The target is the glutaredoxin-like protein NrdH from Nocardia.

Target sequence: MTAPKITVYGKPACPGCAMTTKRLDALGVPYTYRDITTDPAAYDTVRMLGYQAVPVVVAGDIHFGGGFRNNELKQLASTFHTAPDITALERAAEKYLMGEDAA

Starting nanobody, numbered sequentially along the chain: EVQLVESGGGLVQPGGSLRLSCAASGRTSGILYMGWFRQAPGKGRELVASIRWGGGSTYYPDSVEGRFTISRDNAKRMVYLQMNSLRAEDTAVYYCAALTLTPSGEYTLYWGQGTQVTVSS

Folding the sequences together gives this model.
């Protein structure tokens, strides 16, 4: 997995949830949103991770939350933007087509 | 796919103890957490214990803190719930759950079929 899928668990009328998604948007980090009030599996997941409150942010085996966590969001965004992506595969393909890395 | 099979439920008097077991099989390499939920008649399902599979940190809600203990045996792919000082309000169906991380990066829950615990004099 080159970059982890990021999921935000939240609920309606949740200022911390709104701040979290707004921060991720500003940081250019895509995410899936799961509403714990309409998705029982999302609710059970948040509780099993040990949280009593949303928002909760999950990226692979890393998670944080129980409220708005600005510092952790900034660290996540830094990690996300430096992770390898499909562009590295495209550059490797271009080198192969040019014959410079004939192996 | 993860399959979970619970055992150890039954009838016990108030103040008594029971130990529940959960055997995990199938593709268990993706398990991040194991846990126990319970559901009493007419009530929602609630977490009673969870344990992180790697490292073993545990979590309990206040309602069972100090009375219930979750433990694991990774070699046997087993999770246990030791329930002490049982009360009538602990009567419920207890479900083993596994929280897995899929290759696509999503968390998925798998459930056992449940085991009945009845606390009655």
């Amino acid at each position: 997995m080159t970059a982890p899928k990021i999921t935000v668990y939240g609920k309606p009328a949740c200022p911390g949830c709104a701040m979290t998604t707004k921060r991720l948007d500003a940081l250019g980090v895509p995410y899936t949103y799961r509403d714990i009030t309409t998705d029982p599996a999302a609710y059970d997941t948040v509780r099993m991770l040990g949280y009593q409150a949303v928002p909760v942010v999950v990226a692979g085996d890393i998670h944080f939350g129980g409220g708005f966590r600005n510092n952790e969001l900034k660290q996540l965004a830094s990690t996300f933007h430096t992770a390898p992506d499909i562009t590295a595969l495209e550059r490797a393909a271009e080198k192969y087509l040019m014959g410079e890395d004939a192996a | 796919e993860v399959q979970l099979v619970e055992s150890g439920g039954g009838l016990v008097q108030p103040g008594g103890s029971l130990r529940l077991s959960c055997a995990a099989s199938g593709r268990t390499s993706g398990i991040l957490y194991m846990g126990w939920f319970r559901q009493a008649p007419g009530k929602g399902r609630e977490l009673v214990a969870s344990i992180r599979w790697g490292g073993g940190s545990t979590y309990y809600p206040d309602s069972v803190e100090g009375r219930f203990t979750i433990s694991r045996d990774n070699a046997k792919r087993m999770v246990y719930l030791q329930m002490n000082s049982l009360r009538a309000e602990d009567t419920a169906v207890y479900y083993c759950a596994a929280l897995t991380l899929t290759p696509s990066g999503e968390y998925t829950l798998y459930w056992g079929q449940g085991t009945q615990v009845t606390v009655s004099s």

All structures and outcomes described here are predicted by computation, and none has been measured.

The first variant, S50D + Y59V + G105D, ranks far lower than the starting design, which remains the incumbent. In the binder's CDR2, S50 hydrogen-bonds to the backbone of target M48, and Y59 to target Q52. The new residues keep contact with target M48 and G50 but form neither bond, and binder Y33 loses touch with M48. In CDR3, D105 only grazes target P4 and K5. The lost bonds plausibly matter, though no edit is isolated.

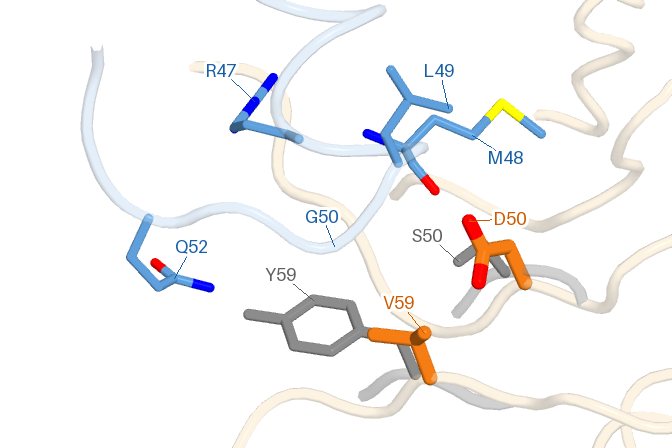
Y59->V and S50->D near target M48, G50 and Q52, with old side chains gray, new ones orange and target residues blue. Dashes in these pictures mark polar contacts in a single prediction; the text follows the consensus of the predictions, so the two can differ.

With A97->L + E106->Y + Y107->N in CDR3, predicted affinity is far lower. In the incumbent, A97 touches target M48, E106 forms a salt bridge with target K5, and Y107 covers target T45, L49, V58 and G60, hydrogen-bonding to the G60 backbone. The variant cannot be placed reliably, so its contacts are unknown, but it gives up both a charge and a large nonpolar surface.

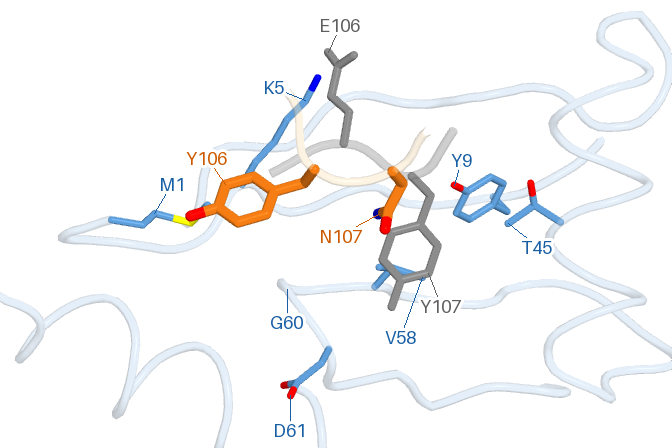
Y107->N and E106->Y near target K5, T45, V58 and G60, overlaid on the earlier pose.

Y33->R + A98->M + S104->Q is a much poorer predicted binder. Y33 in CDR1 lies against target M48 and L49 and hydrogen-bonds to target H63, whereas the two CDR3 positions are marginal to the interface. No dependable pose emerges; arginine may be ill suited to this nonpolar end of the target's helix.

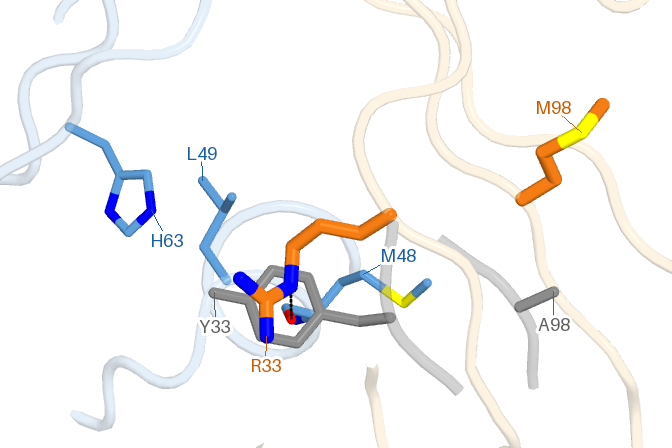
Y33->R and A98->M beside target M48, L49 and H63.

The variant M34->A + L99->Y + L109->G ranks far lower. In CDR3, L99 nestles among target T45, M48 and L49, and L109 meets A41 and D44 on the same helix; M34 in CDR1 only brushes target M48. The binding mode becomes uncertain, perhaps because tyrosine crowds one site while glycine empties the other.

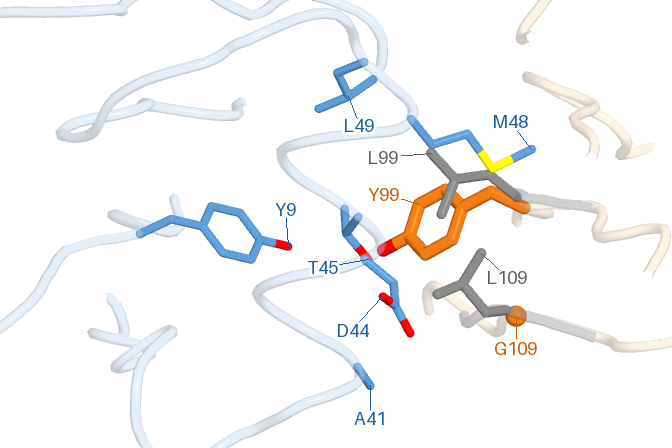
L99->Y and L109->G along target A41, D44, T45, M48 and L49, overlaid on the earlier pose.

Predicted affinity is much lower for A97->V + Y107->F. V97 still touches target M48, while F107 retains target T45 and V58 but loses L49 and G60, including the hydrogen bond. The pose shifts, separating binder L32, L47 and E106 from target D61, R47 and K5, respectively. Either the extra bulk at 97 or the altered ring could be responsible.

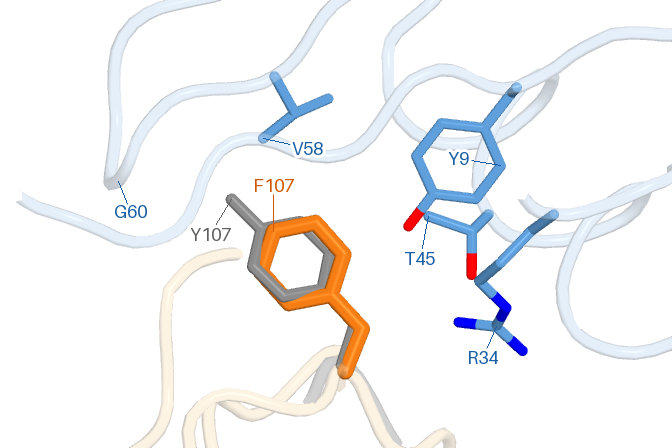
Y107->F near target T45, V58 and G60, with the old binder overlaid on the new pose.

L32->G + Y33->E + G105->P makes a far poorer predicted binder, with no trustworthy placement. The CDR1 edits remove the leucine that contacts target D61 and put a carboxylate where a ring covered target M48 and L49, probably a costly exchange. Proline may also constrain CDR3.

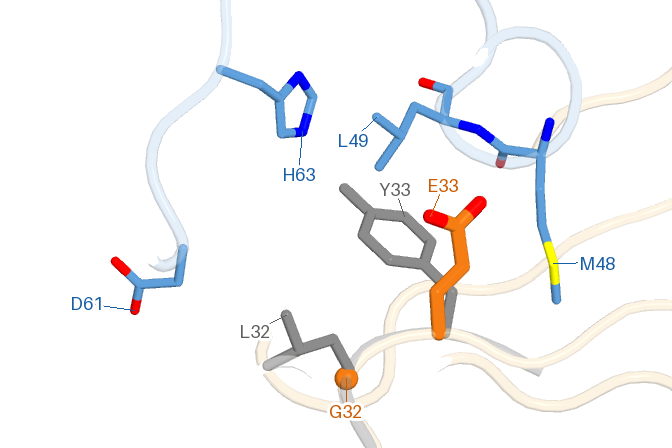
Y33->E and L32->G near target M48, L49, D61 and H63, overlaid on the earlier pose.

Y33->F + Y107->E ranks well below the incumbent. Phenylalanine lacks the hydroxyl to bond with target H63, and glutamate brings charge to the site beside target L49 and V58. Both are plausible liabilities, but the pose is too uncertain to distinguish them.

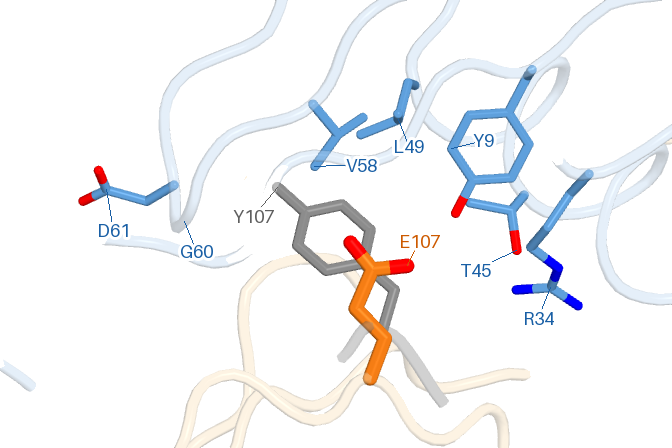
Y107->E near target T45, L49, V58 and G60, overlaid on the earlier pose.

For the CDR1 edits L32->S + Y33->V + M34->W, predicted affinity is far lower and the geometry unresolved. The side chains that reach target D61 and H63 both become shorter, while tryptophan may disturb a position that usually points into the nanobody's core.

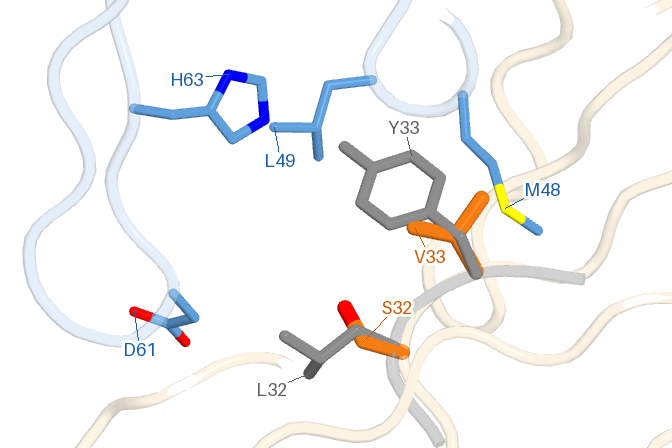
Y33->V and L32->S near target M48, L49, D61 and H63, overlaid on the earlier pose.

S50->I + Y107->Q is likewise a much poorer predicted binder, and no reliable complex is found. Isoleucine cannot reproduce serine's hydrogen bond to the target M48 backbone, and glutamine's polar amide may be a poor partner for target V58.

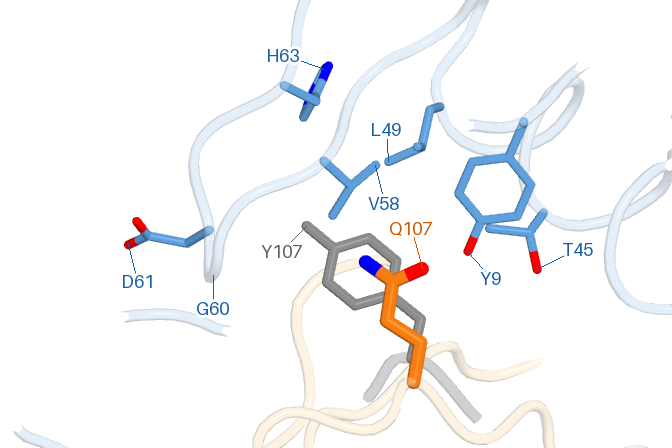
Y107->Q near target T45, L49, V58 and G60, overlaid on the earlier pose.

The CDR3 variant G105->V + E106->N + Y107->W ranks far lower. Asparagine cannot maintain the salt bridge to target K5, valine restricts a flexible backbone position, and tryptophan needs more room near target V58. Without a credible pose, these remain possible explanations.

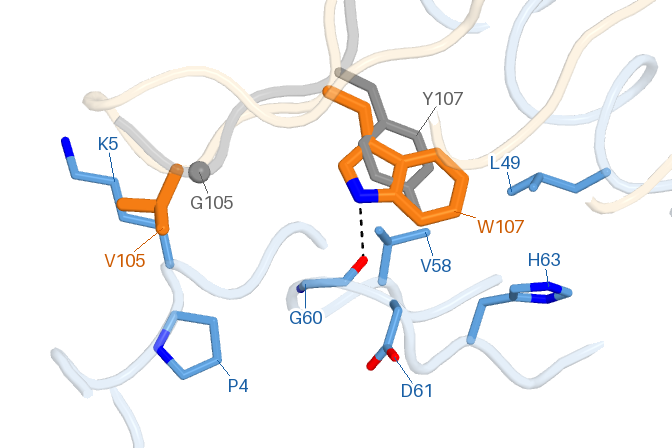
Y107->W and G105->V near target P4, K5, V58 and G60.

With Y33->F + L101->Y, predicted affinity is again much lower and the placement unclear. The hydroxyl available to target H63 disappears, and a larger ring replaces the CDR3 leucine resting against target G60. Y33->F has now appeared in two poorer variants, which suggests, without proving, that the hydroxyl matters.

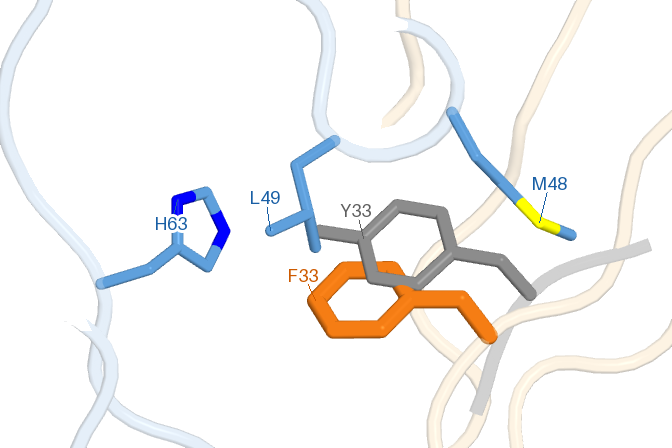
Y33->F beside target M48, L49 and H63.

G54->S + T100->V + L109->I ranks higher and becomes the incumbent. Positions 54 in CDR2 and 100 in CDR3 make no persistent contact with the target before or after. I109 stays against target D44 but no longer reaches A41. The contacts do not explain the gain, which might instead reflect the loops' preferred shapes.

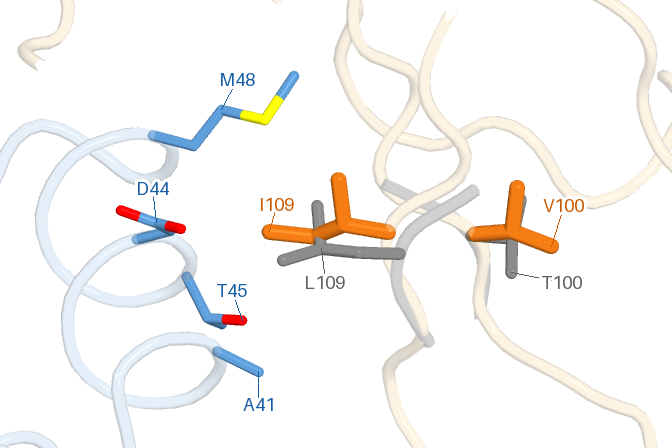
L109->I and T100->V, with target A41, D44, T45 and M48.

Against this new incumbent, S50->D + Y59->H is a far poorer predicted binder, lacking a well-defined pose. Aspartate is normally charged and cannot donate a hydrogen bond to a backbone carbonyl as serine can, and histidine has less reach toward target Q52 than tyrosine. As in the first variant, both CDR2 positions change together, so the cause cannot be assigned.

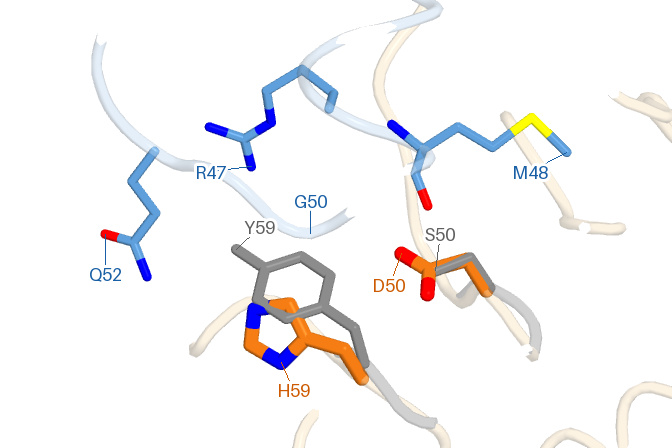
Y59->H and S50->D near target R47, M48, G50 and Q52, overlaid on the earlier pose.

Predicted affinity is higher with E106->D + Y107->L, and both edits are carried forward. The shorter D106 preserves the salt bridge with target K5. L107 keeps target T45 and V58 while giving up L49, G60 and the backbone hydrogen bond, so that bond is evidently dispensable. F107 kept the same partners in a much poorer variant, so these contacts alone cannot explain the gain; side-chain shape or the accompanying edits may make the difference.

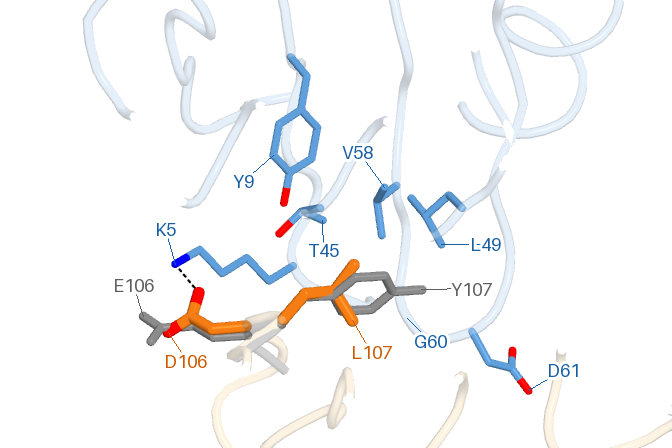
Y107->L and E106->D near target K5, T45, L49, V58 and G60.

G30->S + R52->N is a better predicted binder and replaces the incumbent. Position 30 in CDR1 has no lasting target contact in either form, and N52 in CDR2 loses arginine's faint contact with target D61. No new contact at either position accounts for the improvement.

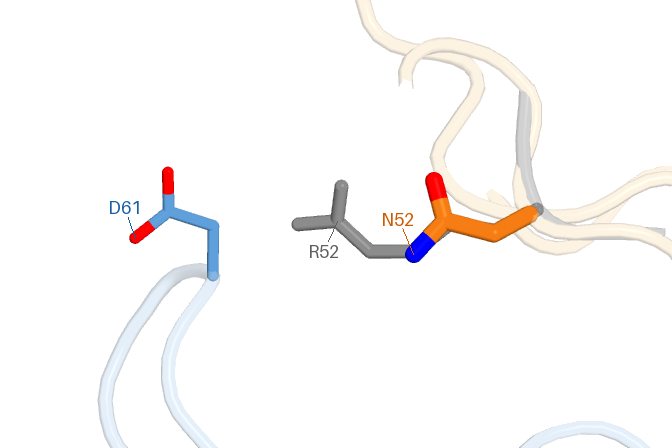
R52->N, with target D61.

G35->Y + L107->I ranks far lower, and its pose cannot be established. Tyrosine adds a large ring at a CDR1 position where glycine skims target M48, and may crowd it. Isoleucine branches closer to the backbone than leucine and may fit target T45 and V58 less well.

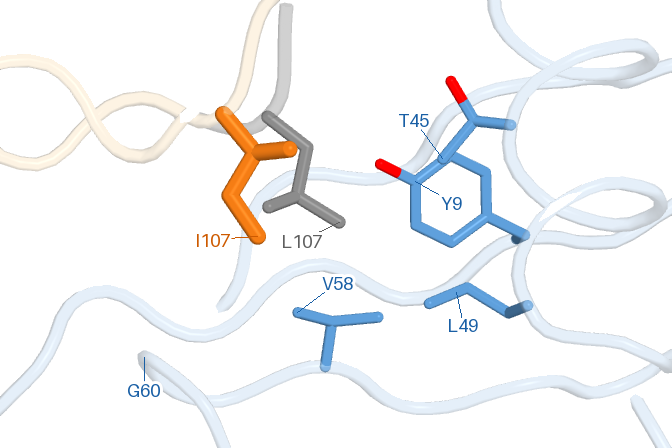
L107->I near target T45 and V58, overlaid on the earlier pose.

The best design overall therefore carries G30->S + R52->N + G54->S + T100->V + E106->D + Y107->L + L109->I. It ranks far higher than the start, and its interface is predicted with confidence.

Final sequence: EVQLVESGGGLVQPGGSLRLSCAASGRTSSILYMGWFRQAPGKGRELVASINWSGGSTYYPDSVEGRFTISRDNAKRMVYLQMNSLRAEDTAVYYCAALVLTPSGDLTIYWGQGTQVTVSS

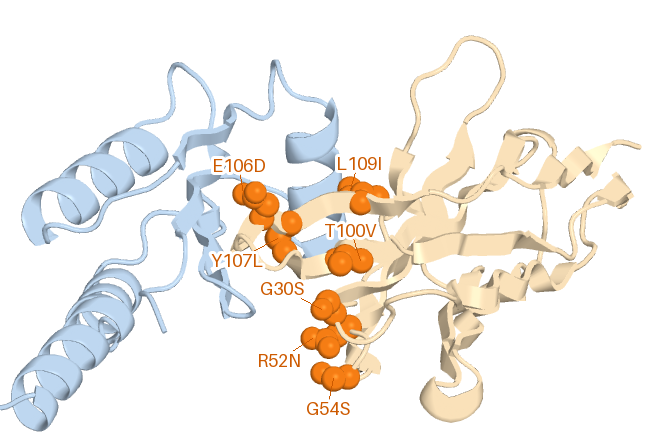
The final complex, with the target pale blue, the binder pale orange and side chains that differ from the start as orange spheres.

The predictions favor a largely nonpolar surface around the target's helix, centered on M48. Binder Y33, F37, L47, A97, L99 and I109 enclose that methionine, and L107 lies against target T45 and V58. Binder L32, L101 and W111 extend the contact to target D61, G60 and D44, respectively. Polar groups complete the fit: binder S50 hydrogen-bonds to the M48 backbone, Y33 to H63, and Y59 to R47 in place of its earlier partner Q52. Salt bridges join binder D106 to target K5 and framework R45 to target D44.

On the binder, the predictions thus favor tyrosine at 33 and 59, serine at 50, an acid at 106, and aliphatic side chains at 99, 107 and 109, with leucine preferred at 107. They disfavor variants that add bulk near target M48 at binder positions 35, 97 or 99, put charge at 33, 50 or 107, or remove the acid facing target K5. Because every variant combines edits, these preferences are inferences rather than single-residue effects.